User: An arginine sits amid prolines and leucines at this site on a transcriptional regulator from Hyphomicrobiales. How can a nanobody engage it?

Target: MSELDDMRDALRRAIRKAGGPSVIGLAAGISQQAVGQWEICPPLRVLIVERCSGVSRYELRPDLYPLEGAPGAAGHEMQAPNGAAA

Starting nanobody: QVQLQQSGGGLVQAGGSLRLSCAASGRTVSDYDMGWFRQAPGKEREFVGGITAGSGATTYADSVRGRFTISRDDAKATVYLQMNSLKPEDTAVYYCATDGGGGGGGSPSGEIIWGQGTQVTVSS

Predicted structure:
């Protein structure tokens, strides 16, 4: 299973635990159809989804929210700040 | 492709205020999620706050809630981070960020675009 597959699974679990895509859509101010299009949690909605679902930011987007104490783990693909838009 | 140009950082004494700016060329900023992250030396990157496309609902990290405010101005294509009651632990490079392409509903692929970073230093 890839890290991308793990993020996909985390989002599906979050939608289920929240009670469906309409719950997340209401909290985020968007339609449930928009939530239904998400493959992984959008980068700036992670905390909203965590709040609705109890699925942690570290599971939803480990690339954006690395776990503290991981000793230089090469397994995280971080979208590191690059100094300028690409 | 959108580019984010940041400005407004600097050195300030504890208790002071600063406003950071993030200009988004080629976008109506109210049509996209916009947000701020920060990273202090030797520490992990930390979410600071965000403003949602359309509605403008804001979300803040607990460490800054009540002290920092995000706003946007479509006429100037700019998002602001107003930082009040600054503390030495707020010292960091601040990065603005935006959703890579999902419009008001969020990017299905989860892409993010980063600004160049702005140093904020809060002296005691």
């Amino acid at each position: 299973m890839s890290e991308l597959d793990d993020m996909r699974d985390a989002l599906r679990r979050a939608i289920r635990k929240a009670g469906g895509p309409s719950v997340i859509g209401l909290a985020a101010g968007i339609s449930q159809q928009a939530v239904g299009q998400w493959e992984i949690c959008p980068p700036l909605r992670v905390l909203i989804v965590e709040r609705c679902s109890g699925v942690s930011r570290y599971e939803l987007r480990p690339d954006l929210y690395p776990l503290e104490g991981a000793p230089g783990a090469a397994g995280h693909e971080m979208q590191a700040p690059n100094g300028a838009a690409a | 492709q959108v580019q984010l140009q940041q400005s407004g950082g600097g050195l300030v004494q504890a208790g002071g205020s600063l406003r950071l700016s993030c200009a988004a060329s080629g976008r109506t900023v109210s049509d996209y999620d916009m947000g701020w992250f920060r990273q202090a030396p030797g520490k992990e990157r930390e979410f600071v706050g965000g403003i949602t496309a359309g509605s403008g609902a804001t979300t803040y990290a607990d460490s800054v809630r009540g002290r920092f405010t995000i706003s946007r101005d479509d006429a100037k294509a700019t998002v602001y981070l107003q930082m009040n009651s600054l503390k030495p632990e707020d010292t960091a490079v601040y990065y603005c960020a935006t959703d890579g392409g999902g419009g008001g509903g969020g990017s299905p692929s989860g892409e993010i675009i980063w600004g160049q970073g702005t140093q904020v230093t809060v002296s005691s």

Model: Initially, binder Asp33 forms a salt bridge with that arginine, target Arg45, while framework phenylalanines cover target Leu44, Leu47 and Tyr65. Numbering is sequential along each chain. Every structure and binding effect here is computed, not measured. Each step modifies the template, the best design so far.

User: The first mutation is E111D, in CDR3, where the glutamate grazes target Pro43. What happens?

Model: It is predicted to be tolerated, without gain, so the template stays. Aspartate keeps the charge and the marginal contact.

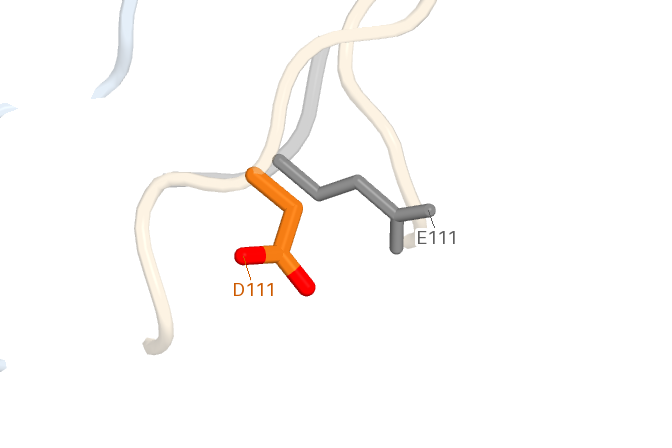
Close-up of E111D (old side chain gray, new orange), with no target residue, otherwise blue, near enough to draw. These views use one predicted model apiece and draw its polar contacts as dashes; the description keeps to bonds found in a majority of the models.

User: CDR3's Gly104 makes a backbone hydrogen bond to target Arg45. What about G104A?

Model: Predicted affinity holds level, and the template stands. The bond survives, presumably because it needs no particular side chain.

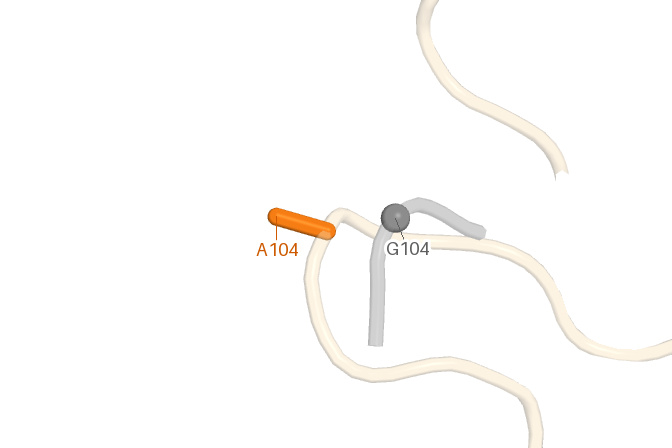
G104A, with no target residue within drawing range.

User: In CDR1, Asp33 lies against target Leu44 as well as pairing with Arg45. And D33V?

Model: Predicted affinity falls sharply, and no reliable pose emerges. Valine cannot pair with a positive charge, the likely cause.

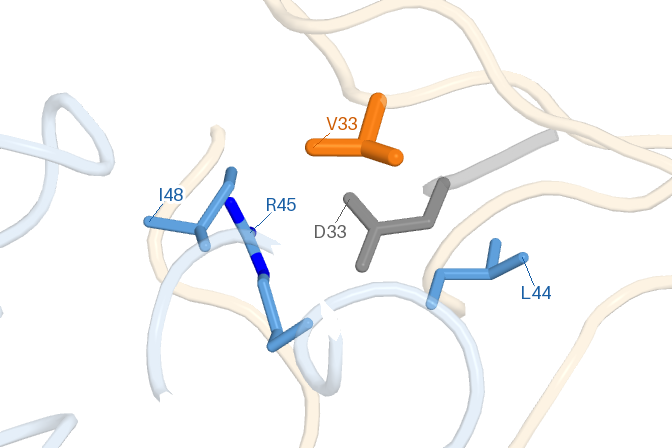
D33V beside target Leu44, Arg45 and Ile48.

User: What does G104S do at the glycine bonded to target Arg45?

Model: It is predicted to be tolerated but is not adopted. Serine loses the bond and just brushes target Ile30, suggesting that this bond is dispensable.

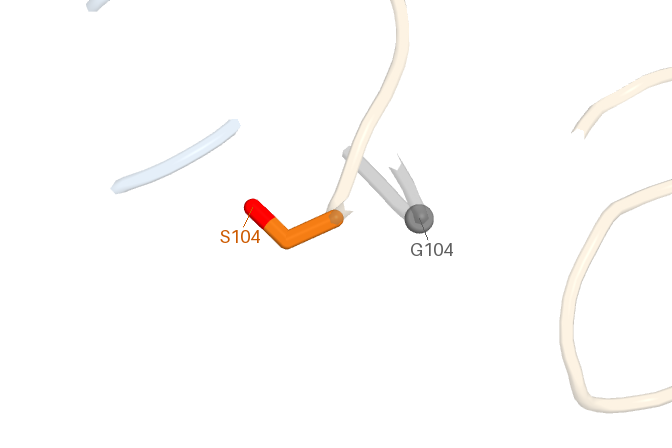
G104S, with the old binder laid onto the new pose and no target residue nearby.

User: Gly106 in CDR3 lightly touches target Trp38, Pro42 and Arg45. How does G106S fare?

Model: Predicted affinity is about the same, leaving the template unchanged. The pose shifts, serine skims target Ala34, Gln37 and Trp38, and binder Gly104 loses its bond. This glycine-rich loop seems adaptable.

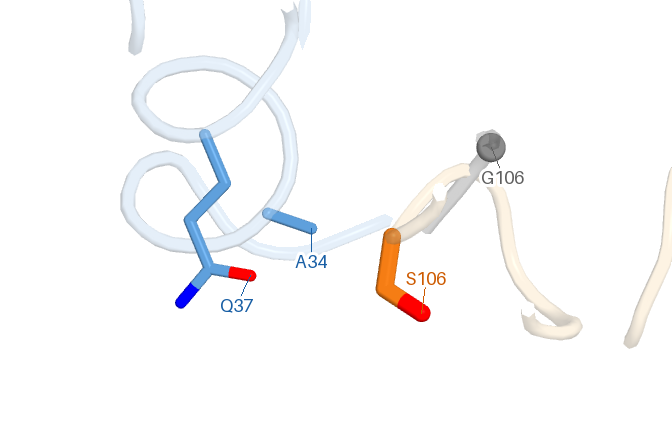
G106S near target Ala34 and Gln37, with the old binder laid onto the new pose.

User: CDR3's Gly110 has a backbone hydrogen bond to target Arg61. What follows from G110W?

Model: It is predicted to weaken binding, and the pose becomes uncertain. Tryptophan may be too bulky where the backbone approaches the target so closely.

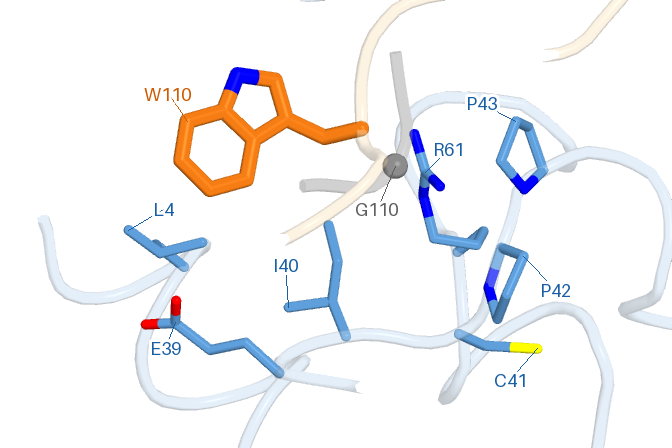
G110W among target residues including Glu39, Ile40, Pro43 and Arg61.

User: Next come G35E, G106E and G110D together. Gly35 in CDR1 grazes target Leu44, Gly106 grazes Trp38, Pro42 and Arg45, and Gly110 bonds to Arg61.

Model: The combination is predicted to be severely damaging, with no dependable pose. Three added acids may crowd the interface or bury charge, but none can be singled out.

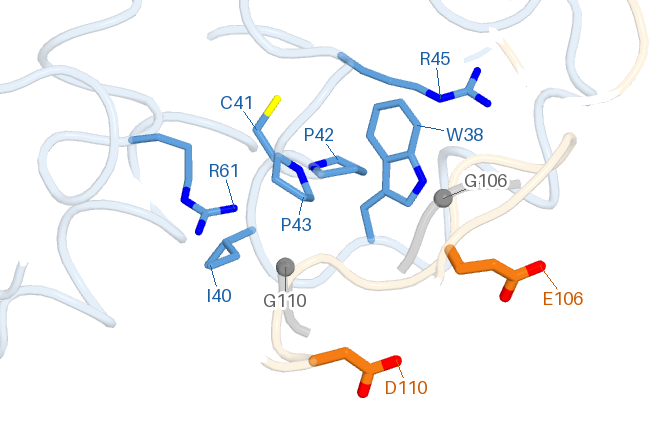
G110D and G106E, laid onto the earlier pose, near target Trp38, Pro42, Arg45 and Arg61.

User: What about T52I, G103R and S109L? CDR2's Thr52 brushes target Ala28 and Ile48. In CDR3, Gly103 has no stable contact, and Ser109 brushes target Glu39 and Ile40.

Model: Predicted affinity rises, and this becomes the template. Ile52 rests against target Arg45 and Ile48, and Leu109 against Glu39, while Arg103 finds no steady partner. Binder Phe37 and Trp114 reach target Leu64, and binder Pro108 gains a backbone bond with target Ile40. Added nonpolar contact probably helps, though the credit cannot be divided.

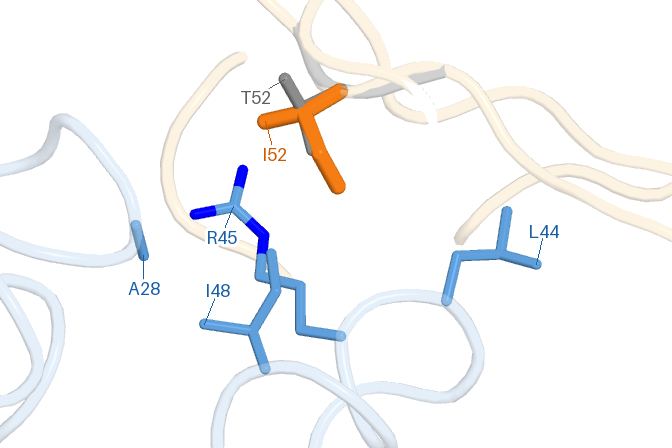
T52I by target Ala28, Leu44, Arg45 and Ile48, with the old binder laid onto the new pose.

User: With Ile52 against target Arg45 and Ile48, what does I52L do?

Model: It is predicted to be tolerated, though isoleucine stays. Leucine keeps both contacts, so either branching pattern apparently fits. Binder Thr59 gains target Leu47, while binder Asp99 loses target Pro43.

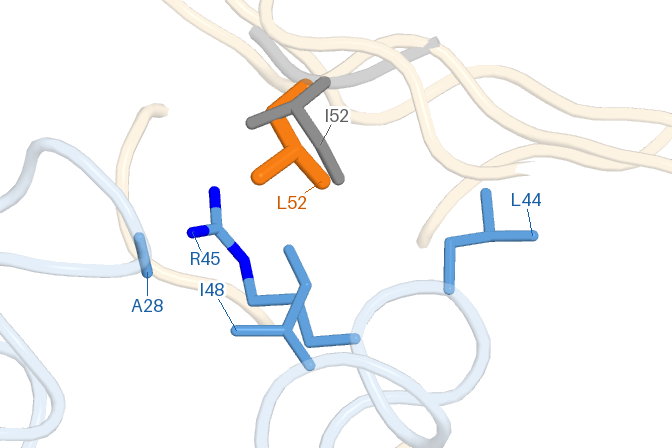
I52L beside target Ala28, Leu44, Arg45 and Ile48.

User: And G104R, at the backbone bond to target Arg45?

Model: Predicted affinity hardly moves, so glycine remains. The bond persists, although binder Asp99 leaves target Pro43. With alanine, serine and arginine all accommodated, this side chain probably faces solvent.

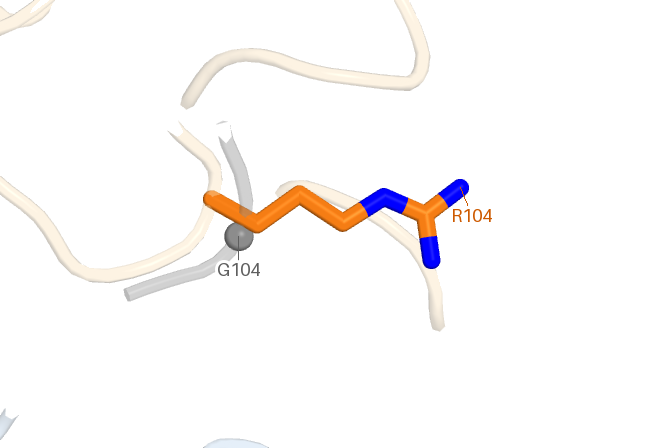
G104R, with no target residue close enough to show.

User: Now I52W, G106M and S107V. Ile52 contacts target Arg45 and Ile48; CDR3's Gly106 and Ser107 both skim Trp38, and Gly106 also Pro42.

Model: Together they are predicted to weaken binding. Trp52 adds target Leu44, but Met106 and Val107 make no lasting contact. The pose shifts: binder Ile112 gains target Leu64, while framework contacts with target Leu64, Tyr65 and Pro66 are lost. The added bulk may displace the framework.

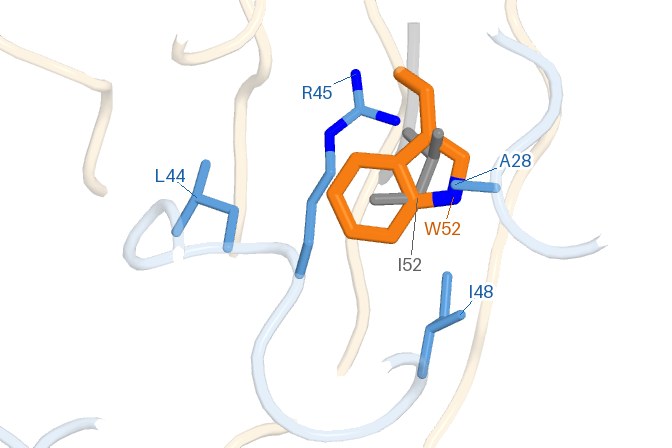
I52W beside target Ala28, Leu44, Arg45 and Ile48.

User: Ile112 in CDR3 sits on target Pro43. How does I112L do?

Model: It is predicted to be advantageous and joins the template. Leucine reaches both target Pro43 and Leu44, perhaps because it branches farther from the backbone. As the pose adjusts, binder Thr59 meets target Leu47, and Arg103 and Gly104 form backbone bonds to target Arg45 and Trp38, respectively. Binder Gly105 and Pro108 each lose a bond, and Phe37 leaves target Leu64.

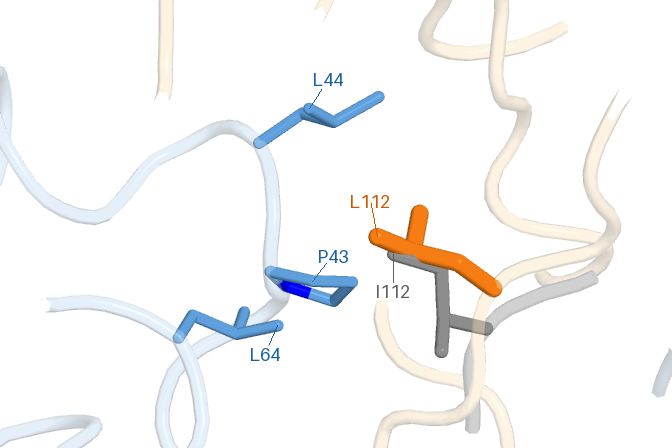
I112L by target Pro43, Leu44 and Leu64.

User: G35A adds a methyl group where Gly35 grazes target Leu44. What is the result?

Model: Predicted affinity falls steeply, with no trustworthy pose. Target Leu44 may need the space that glycine leaves, which would also fit the earlier result involving G35E.

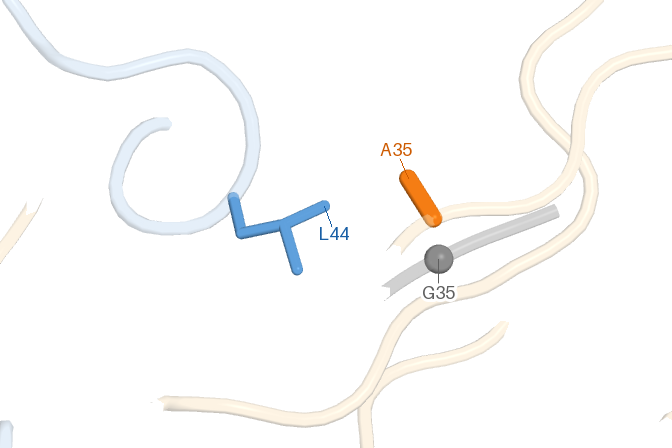
G35A next to target Leu44.

User: Its CDR1 neighbour Met34 also just touches target Leu44. What about M34I?

Model: It is predicted to weaken binding greatly. Isoleucine keeps the faint contact, but binder Leu112 loses target Leu44. The contacts alone don't explain so large an effect.

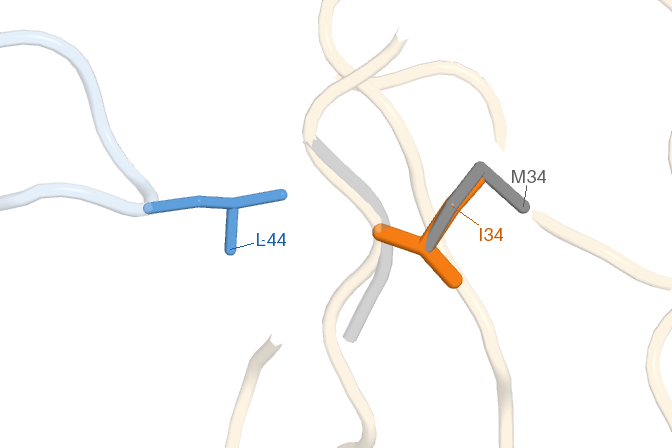
M34I next to target Leu44.

User: CDR2's Ser55 brushes target Ala28. What does S55I bring?

Model: It is predicted to strengthen binding, so the template takes it. Isoleucine settles on target Ala28 and Gly29, whose small size probably leaves a surface that a larger nonpolar side chain can cover.

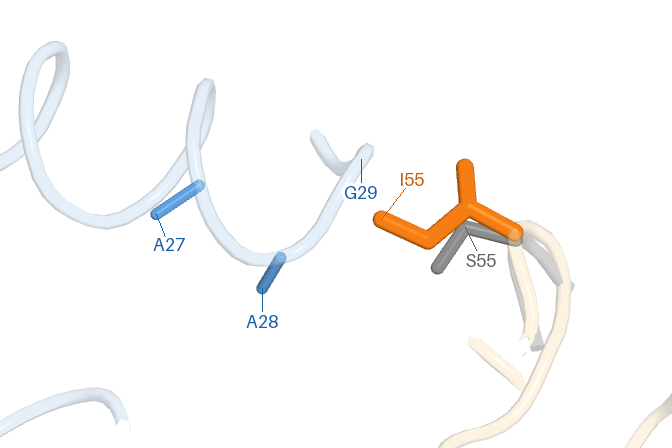
S55I by target Ala27, Ala28 and Gly29.

User: What happens with D33Y, at the aspartate touching target Leu44 and Arg45?

Model: Predicted affinity falls heavily, and no convincing pose is found. Tyrosine can hydrogen-bond but, like valine, lacks the negative charge that Arg45 appears to favor.

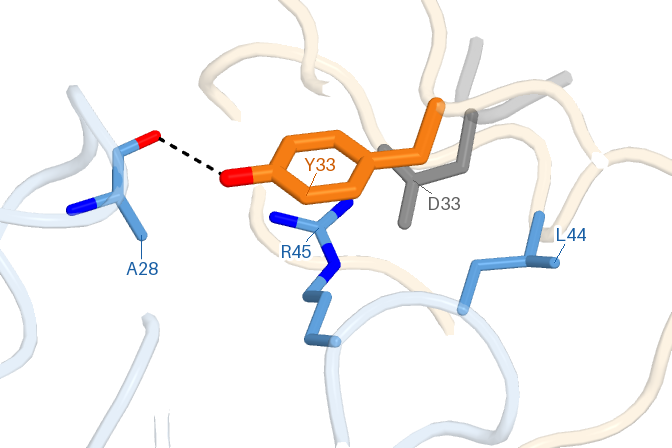
D33Y beside target Ala28, Leu44 and Arg45.

User: Leu112 covers target Pro43 and Leu44. And L112K?

Model: It is predicted to be highly damaging, leaving the pose unresolved. Lysine probably forces a charge into a nonpolar patch that suits leucine and isoleucine.

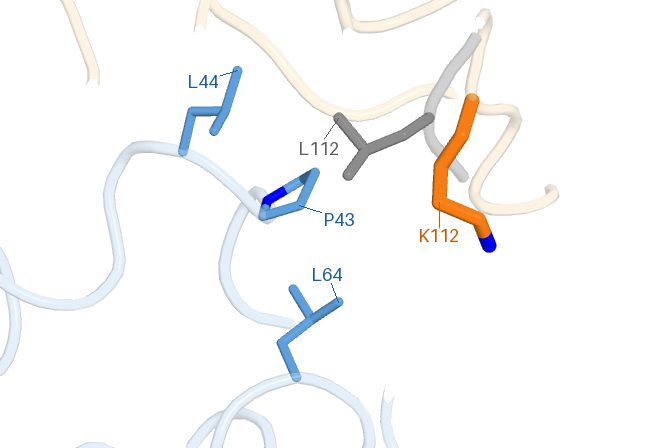
L112K, laid onto the earlier pose, by target Pro43, Leu44 and Leu64.

User: Consider D33S, R103L and G105R. Asp33 pairs with target Arg45, Arg103 has a backbone bond to it, and CDR3's Gly105 again has one to target Trp38.

Model: Predicted affinity falls drastically, without a reliable pose. Losing the salt bridge could suffice, given the single mutations at Asp33, but the other two may contribute.

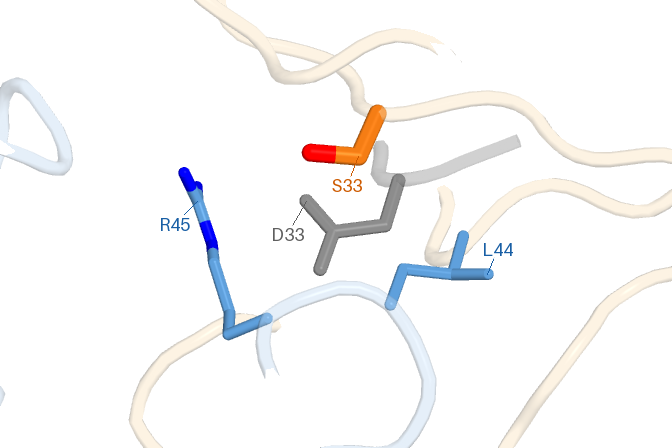
D33S beside target Leu44 and Arg45.

User: What of D33A, A53G and G110R? Asp33 contacts target Leu44 and Arg45, CDR2's Ala53 grazes Arg45, and Gly110 bonds to Arg61.

Model: The set is predicted to be very damaging. In a shifted pose, Ala33 retains only target Leu44, Gly53 skims Ala28, and Arg110 has no stable contact. Binder Asp99 takes up a salt bridge with target Arg45, and binder Asp31 contacts Ile30 and Arg45, but binder Ile55 loses its contacts and Phe47 leaves target Leu44. The substitute bridge apparently cannot offset the combined losses.

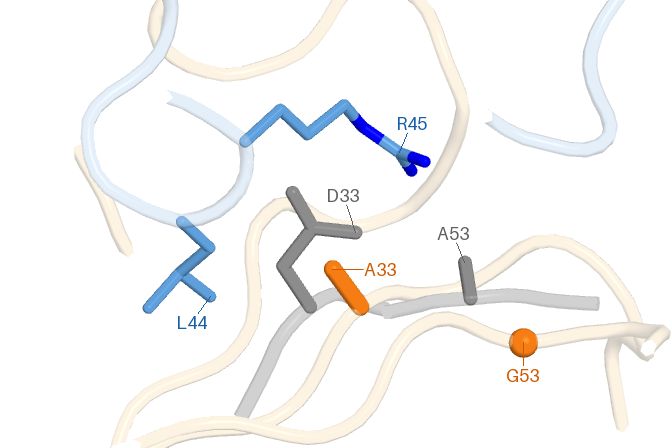
D33A and A53G near target Leu44 and Arg45.

User: Which design is best overall?

Model: The template carrying T52I, S55I, G103R, S109L and I112L. Its predicted affinity is far above the start's, and its modelled interface is confident.

Final nanobody: QVQLQQSGGGLVQAGGSLRLSCAASGRTVSDYDMGWFRQAPGKEREFVGGIIAGIGATTYADSVRGRFTISRDDAKATVYLQMNSLKPEDTAVYYCATDGGGRGGGSPLGELIWGQGTQVTVSS

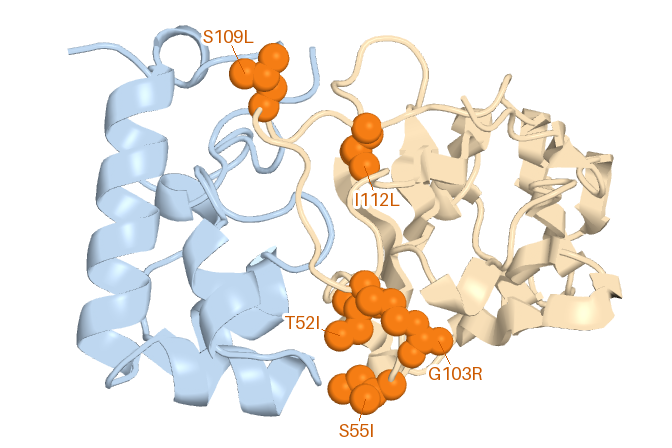
The final complex, target pale blue and binder pale orange, with side chains that differ from the start as orange spheres.

User: So what does this target want from a binder?

Model: The predictions favor aspartate at binder position 33, paired with target Arg45 and surrounded by nonpolar contacts. These come from leucine at 112 on target Pro43 and Leu44, isoleucine or leucine at 52 on Arg45 and Ile48, and isoleucine at 55 on Ala28 and Gly29. Framework Phe37 and Phe47, never varied, cover target Leu44, Leu47, Leu64 and Tyr65.

CDR3 supplies backbone bonds to target Trp38, Arg45 and Arg61, with latitude at binder position 104. The predictions favor keeping binder Met34, Gly35 and Gly110, and argue against removing the acid at 33, adding bulk at 35 or 110, or placing lysine at 112.